User: The target is speckle-type POZ protein from Araneoidea, possibly just one domain of it: MDLGSMLQDNSLSDVKLCAESETFPAHWFMLSARSPVFRAMFQSDMKERARDRIVIEDLKPDTVRRMLHFMYTDSLEELEWETASDLYVAAEKYQIMTLKDKCSSFLKSNLSLSNACEILLLSDLLQDKELKSIVQGFILKNDKSVINSSDWELLMKDNLQLAAETMLLRFEE

The starting minibinder is: MSEEKKKLKEEFKEVLEEIKEVEAEEEDSDGDDDDKFAAKLRKKKLREIFIKIYDRLWEVLKKEEDQ

The two are predicted to dock like this:
């Protein structure tokens, strides 16, 4: 039986991930093997080892489902930039570096005028210097279109320092 | 033209340092409503200055492209 099949039919499930009103049966062995964060949860306090539920308050159910799919199969279903952004946050939270790298690469490849400011904010929040530099470069190449956008107005309102730092790069040459 | 760009860069750096200062003060606020309102006004004014410097930079860069 392959690992993807174990996830689908819940064979030998010993833990449930709970996101909102949805639950996802899983296996501590797989979670621990793919995530240092889940491994630490398993190895700590005896009470935590006895728990059969992990409540995830900050991720959407679809994000948890896609994260589990990746952990078991090492493959990703078709992505859109919003889904990749959600998975990128999840991958950072649970330190699933191969997933983080794939999501970062997808975001780099799917940069657009409509998502650049949001991806900039995300890259800064998660301290991804490579992605941040690439997004800043994209914004500077397209600065006429970006600075007139409502997304840029929101960036300046919500994180004026990040907007200013990005524009300071315009003076480097 | 490079002289004007250099002046704009220095103005921009000064505004950026002031933005950092205001944001640091805002995070250190003990919840005094007058201090929060003052910080909000300073940030709004700094945003207006930033936009003006950026507009001037944009004009300089257009001249360089028209060379």

Where do they meet?

Expert: Two binder helices lie against a mostly helical target surface. Its hydrophobic residues include I147, W152, M156, L160, A164, M167, L168 and F171, with polar D143, Q161, E165 and R170 among them. Here, residue numbers above 100 belong to the target and lower ones to the binder. Every structure and binding effect is a computational call from a model of the interface, not a measurement.

User: Indicate whether L57A raises, lowers or preserves predicted binding.

Expert: Preserves it, roughly, so the starting design remains the incumbent. L57, on the second helix, rests against R170 and F171, while alanine keeps only F171. The binder's E65 gains a salt bridge to R170, which may compensate.

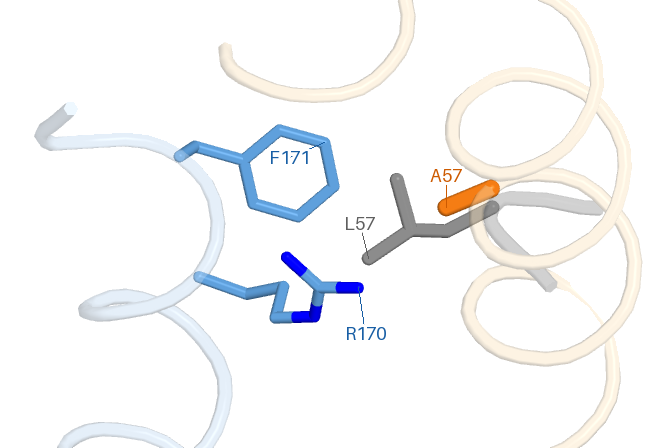
L57A beside target R170 and F171, with the old side chain gray, the new one orange and target residues blue. Here and below, any dashes link polar atoms that lie close in one sampled model; the text counts only contacts that most of the models share.

User: Do L16T, I19W and R47Q together weaken or strengthen modelled binding?

Expert: They weaken it, and the incumbent stays. L16 lies against E165, I19 against L160 and Q161, and R47 against M156 and L160. This candidate has no reliable pose, so neither new contacts nor individual blame can be assigned.

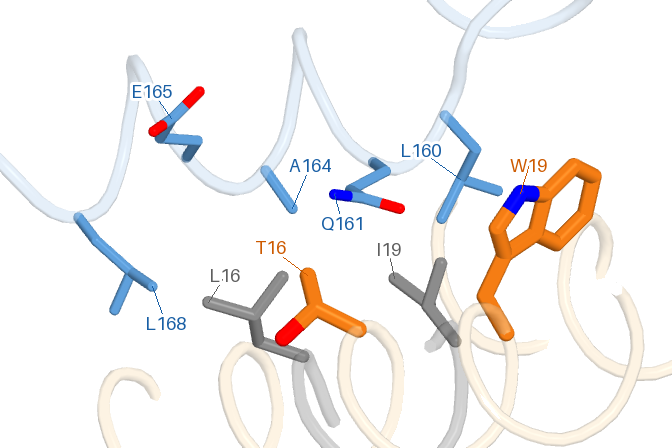
L16T and I19W near target L160, Q161, A164, E165 and L168.

User: What happens to predicted binding if we go with K13Q, L46F and Y54A?

Expert: It gets weaker, and the candidate is dropped. K13 only grazes L168, and L46 has no consistent partner, but Y54 hydrogen-bonds to D143 and covers I147 and M167. Removing that ring is a plausible cause, though the substitutions come together and the new pose is uncertain.

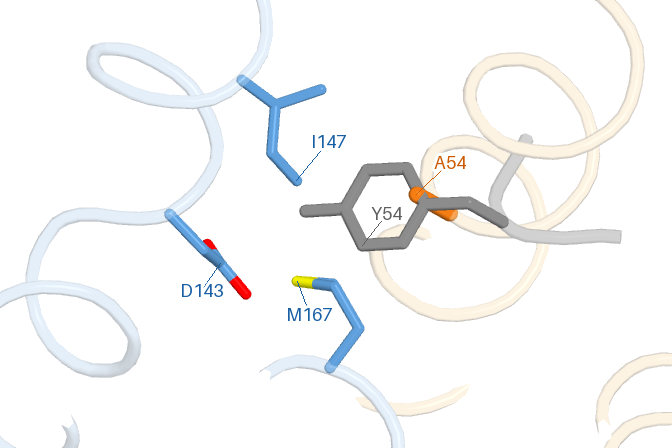
Y54A with target D143, I147 and M167.

User: True or false: W58E would boost predicted affinity.

Expert: True, and this becomes the incumbent. Tryptophan on the second helix leans against D143 and K144, whereas glutamate forms a salt bridge with R170. That pairing seems to outweigh the like charge of nearby D143. On the first helix, E23 also gains a hydrogen bond to the L160 backbone, and L16 reaches Q161.

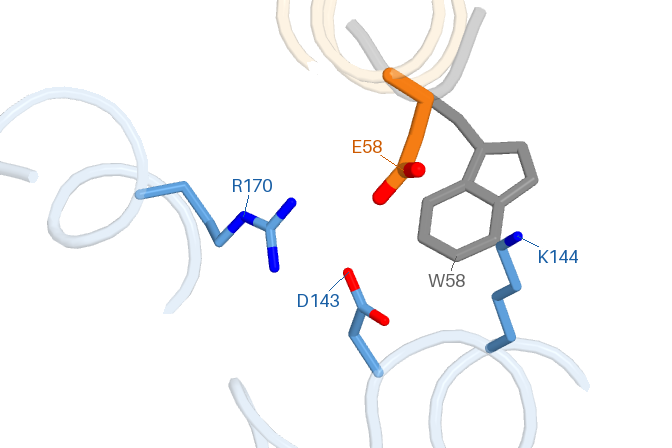
W58E among target D143, K144 and R170.

User: Does adding L57Y raise, lower or preserve computed binding?

Expert: Preserves it, so the incumbent is unchanged. Tyrosine meets R170 and F171 just as leucine does, although a few first-helix contacts lapse, including the E23 hydrogen bond. Position 57 appears tolerant of different sizes.

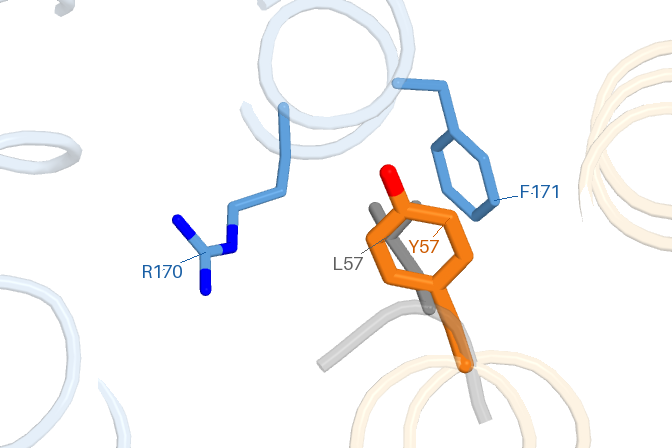
L57Y beside target R170 and F171.

User: Does K20L weaken or strengthen binding in the model?

Expert: Weakens it, so lysine stays. K20, on the first helix, lies along Q161, but leucine finds no lasting partner. L16 and I19 also lose Q161, and L16 loses E165. A long, flexible side chain with a polar tip may suit this polar edge better than a branched hydrophobe.

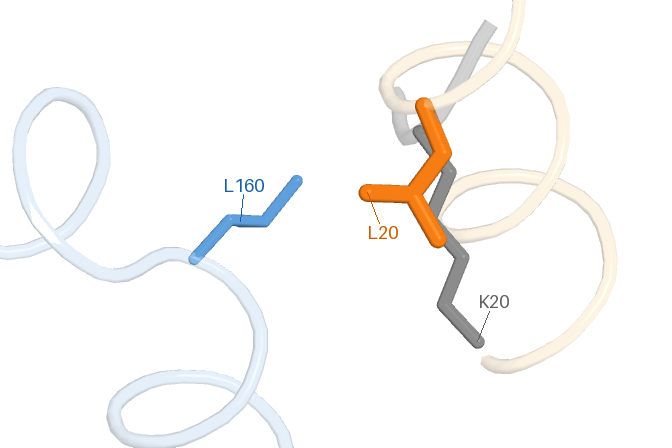
K20L near target L160, with the old binder laid onto the new pose.

User: What is expected if we go with R47E?

Expert: Predicted binding gets weaker, and the substitution is discarded. Both arginine and glutamate touch M156 and L160 from the second helix. The charge reverses, but the contacts do not explain the loss.

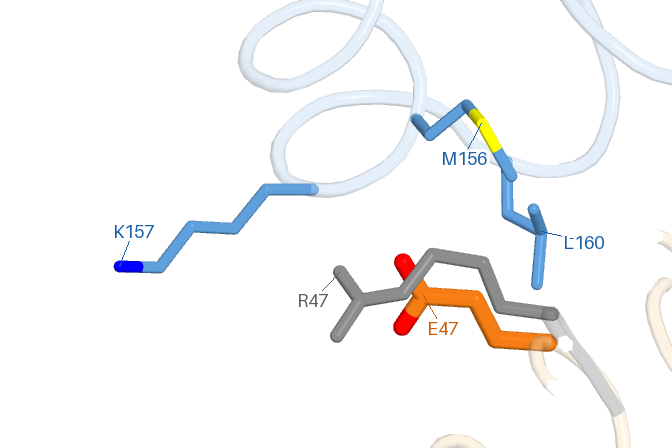
R47E with target M156, K157 and L160.

User: True or false: E23V would boost modelled affinity.

Expert: False; it stays about level, and the incumbent keeps E23. Valine cannot make glutamate's hydrogen bond to the L160 backbone and only brushes Q161. That bond therefore looks dispensable here.

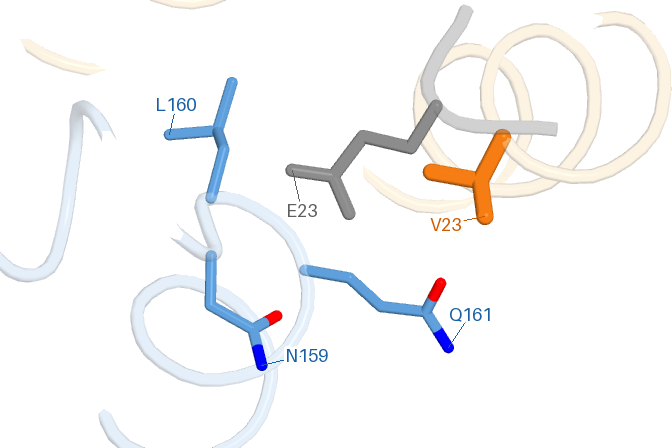
E23V near target N159, L160 and Q161.

User: Indicate how E23Y, I53F and E58A together affect predicted binding.

Expert: They lower it sharply, and none is kept. The candidate removes the E58 salt bridge to R170, puts a ring where E23 meets the L160 backbone, and enlarges I53, which only skims F171. The model cannot place it confidently, and the effects cannot be separated.

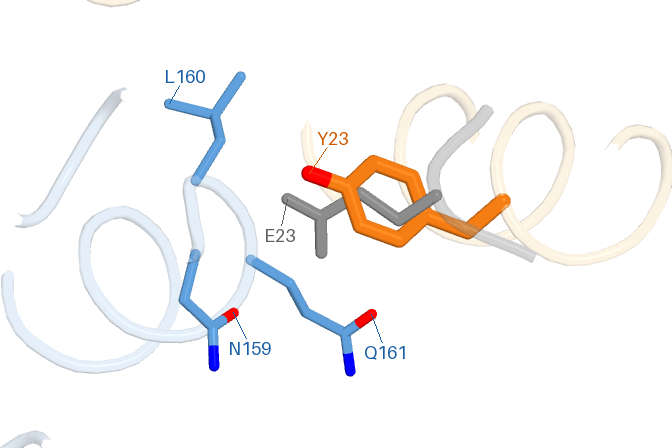
E23Y near target N159, L160 and Q161.

User: Do K9F, K20H and E23R weaken or strengthen computed binding?

Expert: They weaken it greatly, so the incumbent stands. All three sit on the first helix, where K9 touches F171 and pairs with E172, K20 meets Q161, and E23 bonds to L160. Phenylalanine cannot keep the K9 salt bridge, but without a dependable pose the cause remains open.

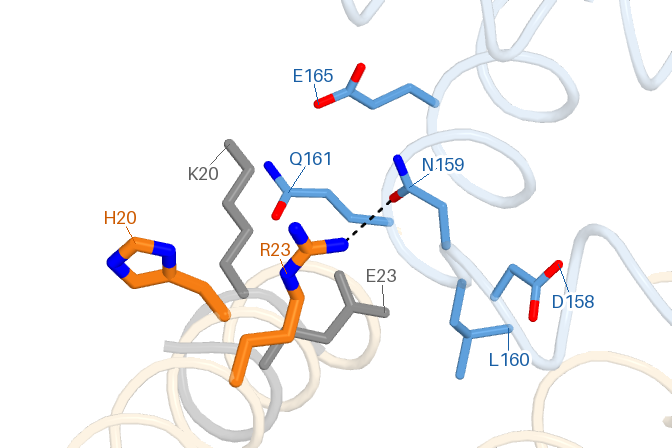
E23R and K20H with target D158, N159, L160, Q161 and E165.

User: What does the prediction say if we go with E58R?

Expert: Binding gets weaker, so glutamate stays. Arginine hydrogen-bonds to N148 but gives up the R170 salt bridge, and E23 loses its bond to L160. With glutamate ahead of both tryptophan and arginine, pairing with R170 seems to matter more than avoiding D143.

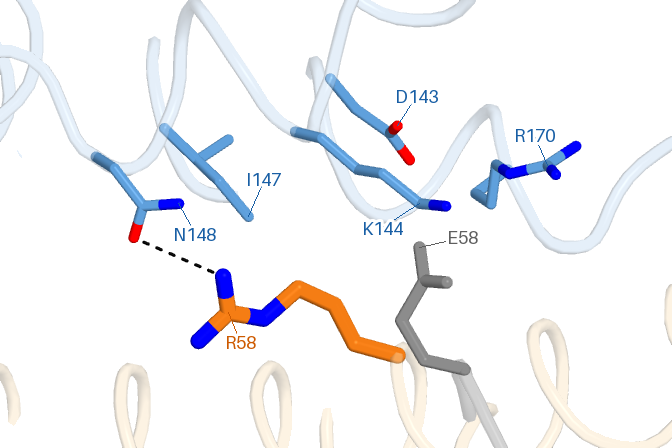
E58R among target D143, K144, I147, N148 and R170.

User: True or false: K43E, I51F and Y54R would boost predicted affinity.

Expert: False; it falls steeply, and the candidate is set aside. Along the incumbent's second helix, K43 hydrogen-bonds to the K157 backbone, I51 touches M156, and Y54 bonds to D143 while contacting I147, M167 and R170. Arginine at 54 might suit those hydrophobic partners poorly, but no trustworthy pose emerges and no substitution is isolated.

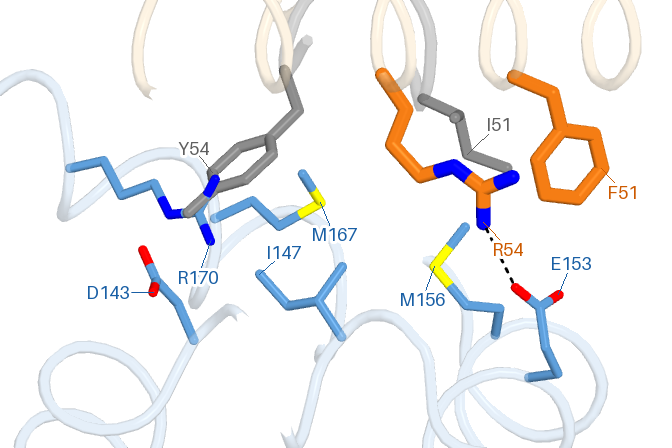
Y54R and I51F near target D143, I147, M156, M167 and R170.

User: Indicate whether F12Y, R47G and L57Y raise, lower or preserve modelled binding.

Expert: They raise it substantially, making this the incumbent. On the first helix, Y12 keeps phenylalanine's contacts with A164, M167, L168 and F171, and its hydroxyl allows a hydrogen bond to the A164 backbone. G47 has little contact with M156 and L160, while Y57 retains R170 and F171.

Elsewhere, F50 gains W152 and A163, and I51 gains I147, although K5 and L8 lose F171 and L16 loses Q161. Removing arginine may let the second helix settle closer. L57Y alone changes little, which points toward the other substitutions or the combination, but none can take sole credit.

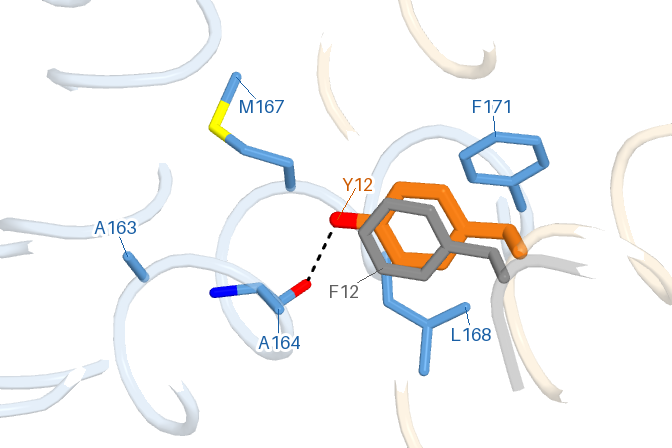
F12Y with target A163, A164, M167, L168 and F171.

User: Does E23F weaken or strengthen predicted binding?

Expert: Weakens it severely, so E23 remains. In this incumbent, glutamate rests against L160 and hydrogen-bonds to the backbones of L160 and Q161. Phenylalanine cannot make those bonds, and its pose is unresolved. Since valine is tolerated on the earlier incumbent, bulk may be the greater problem. The tyrosine and arginine candidates fit that idea, though both carry other substitutions.

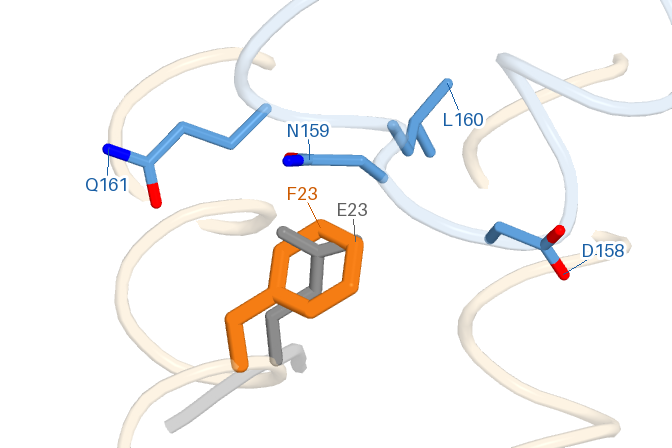
E23F near target D158, N159, L160 and Q161.

User: What happens to computed binding with E11Q?

Expert: Nothing really; it is roughly unchanged, and the incumbent holds. Neither residue at this first-helix position makes a consistent target contact, which probably explains why removing the charge matters so little.

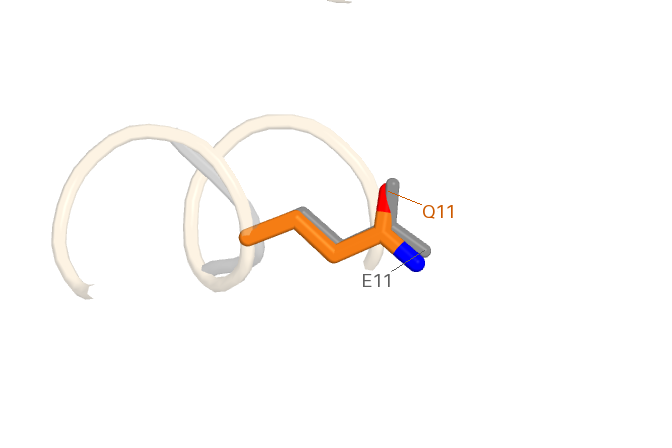
E11Q, with no target residue close enough to draw.

User: True or false: K43E, Y57H and L61E would boost expected affinity.

Expert: False; the prediction drops a long way, and the candidate is rejected. E43 largely loses lysine's contact with L160, and H57 keeps F171 but loses R170. E61 only grazes R170, where leucine has no stable contact. F50 also trades W152 and A163 for M167, I51 picks up M156, and E23 loses its bond to L160. This suggests a shift in how the binder sits, without singling out a substitution.

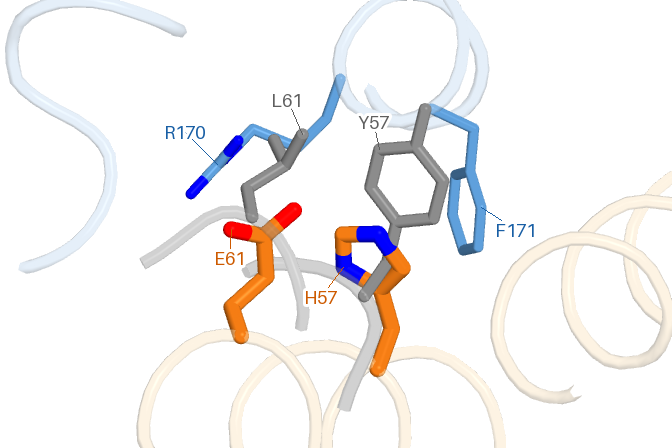
Y57H and L61E beside target R170 and F171.

User: Which design comes out best overall?

Expert: The one carrying F12Y, R47G, L57Y and W58E, with a confidently modelled interface and far better predicted binding than the start: MSEEKKKLKEEYKEVLEEIKEVEAEEEDSDGDDDDKFAAKLRKKKLGEIFIKIYDRYEEVLKKEEDQ

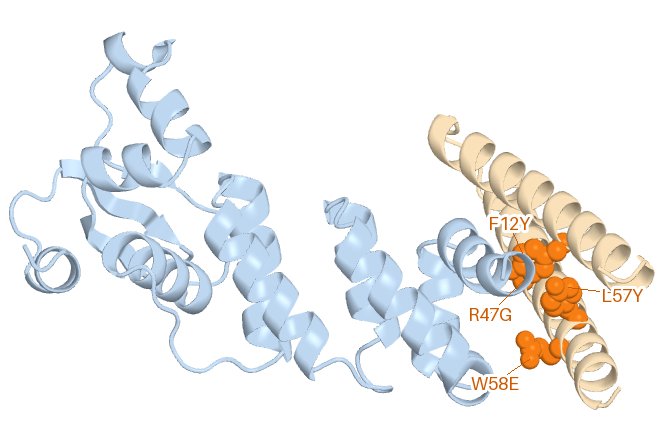
The final complex, with the target pale blue, the binder pale orange and side chains that differ from the start as orange spheres.

User: What does this target want from a binder?

Expert: The predictions favor an aromatic core with polar partners around it. Y12 covers A164, M167, L168 and F171 while bonding to the target backbone. F50 and I51 together cover the hydrophobic patch around I147, W152 and M156, and Y54 combines contact with I147 and M167 with hydrogen bonds to D143 and R170. L16 and I19 line the edge near L160, Q161 and E165. These roles rest on contacts and combined substitutions.

Single substitutions give firmer support for glutamate at 58, opposite R170, and lysine at 20, beside Q161. Position 23 appears to prefer a modest side chain, 57 accepts alanine, leucine or tyrosine, and 11 tolerates glutamine. Glycine at 47 is favored only as part of a combination.

The predictions argue against phenylalanine at 23, leucine at 20, glutamate at 47 and arginine at 58. More tentatively, they discourage replacing Y54 or introducing K43E, since every candidate that does so fares worse.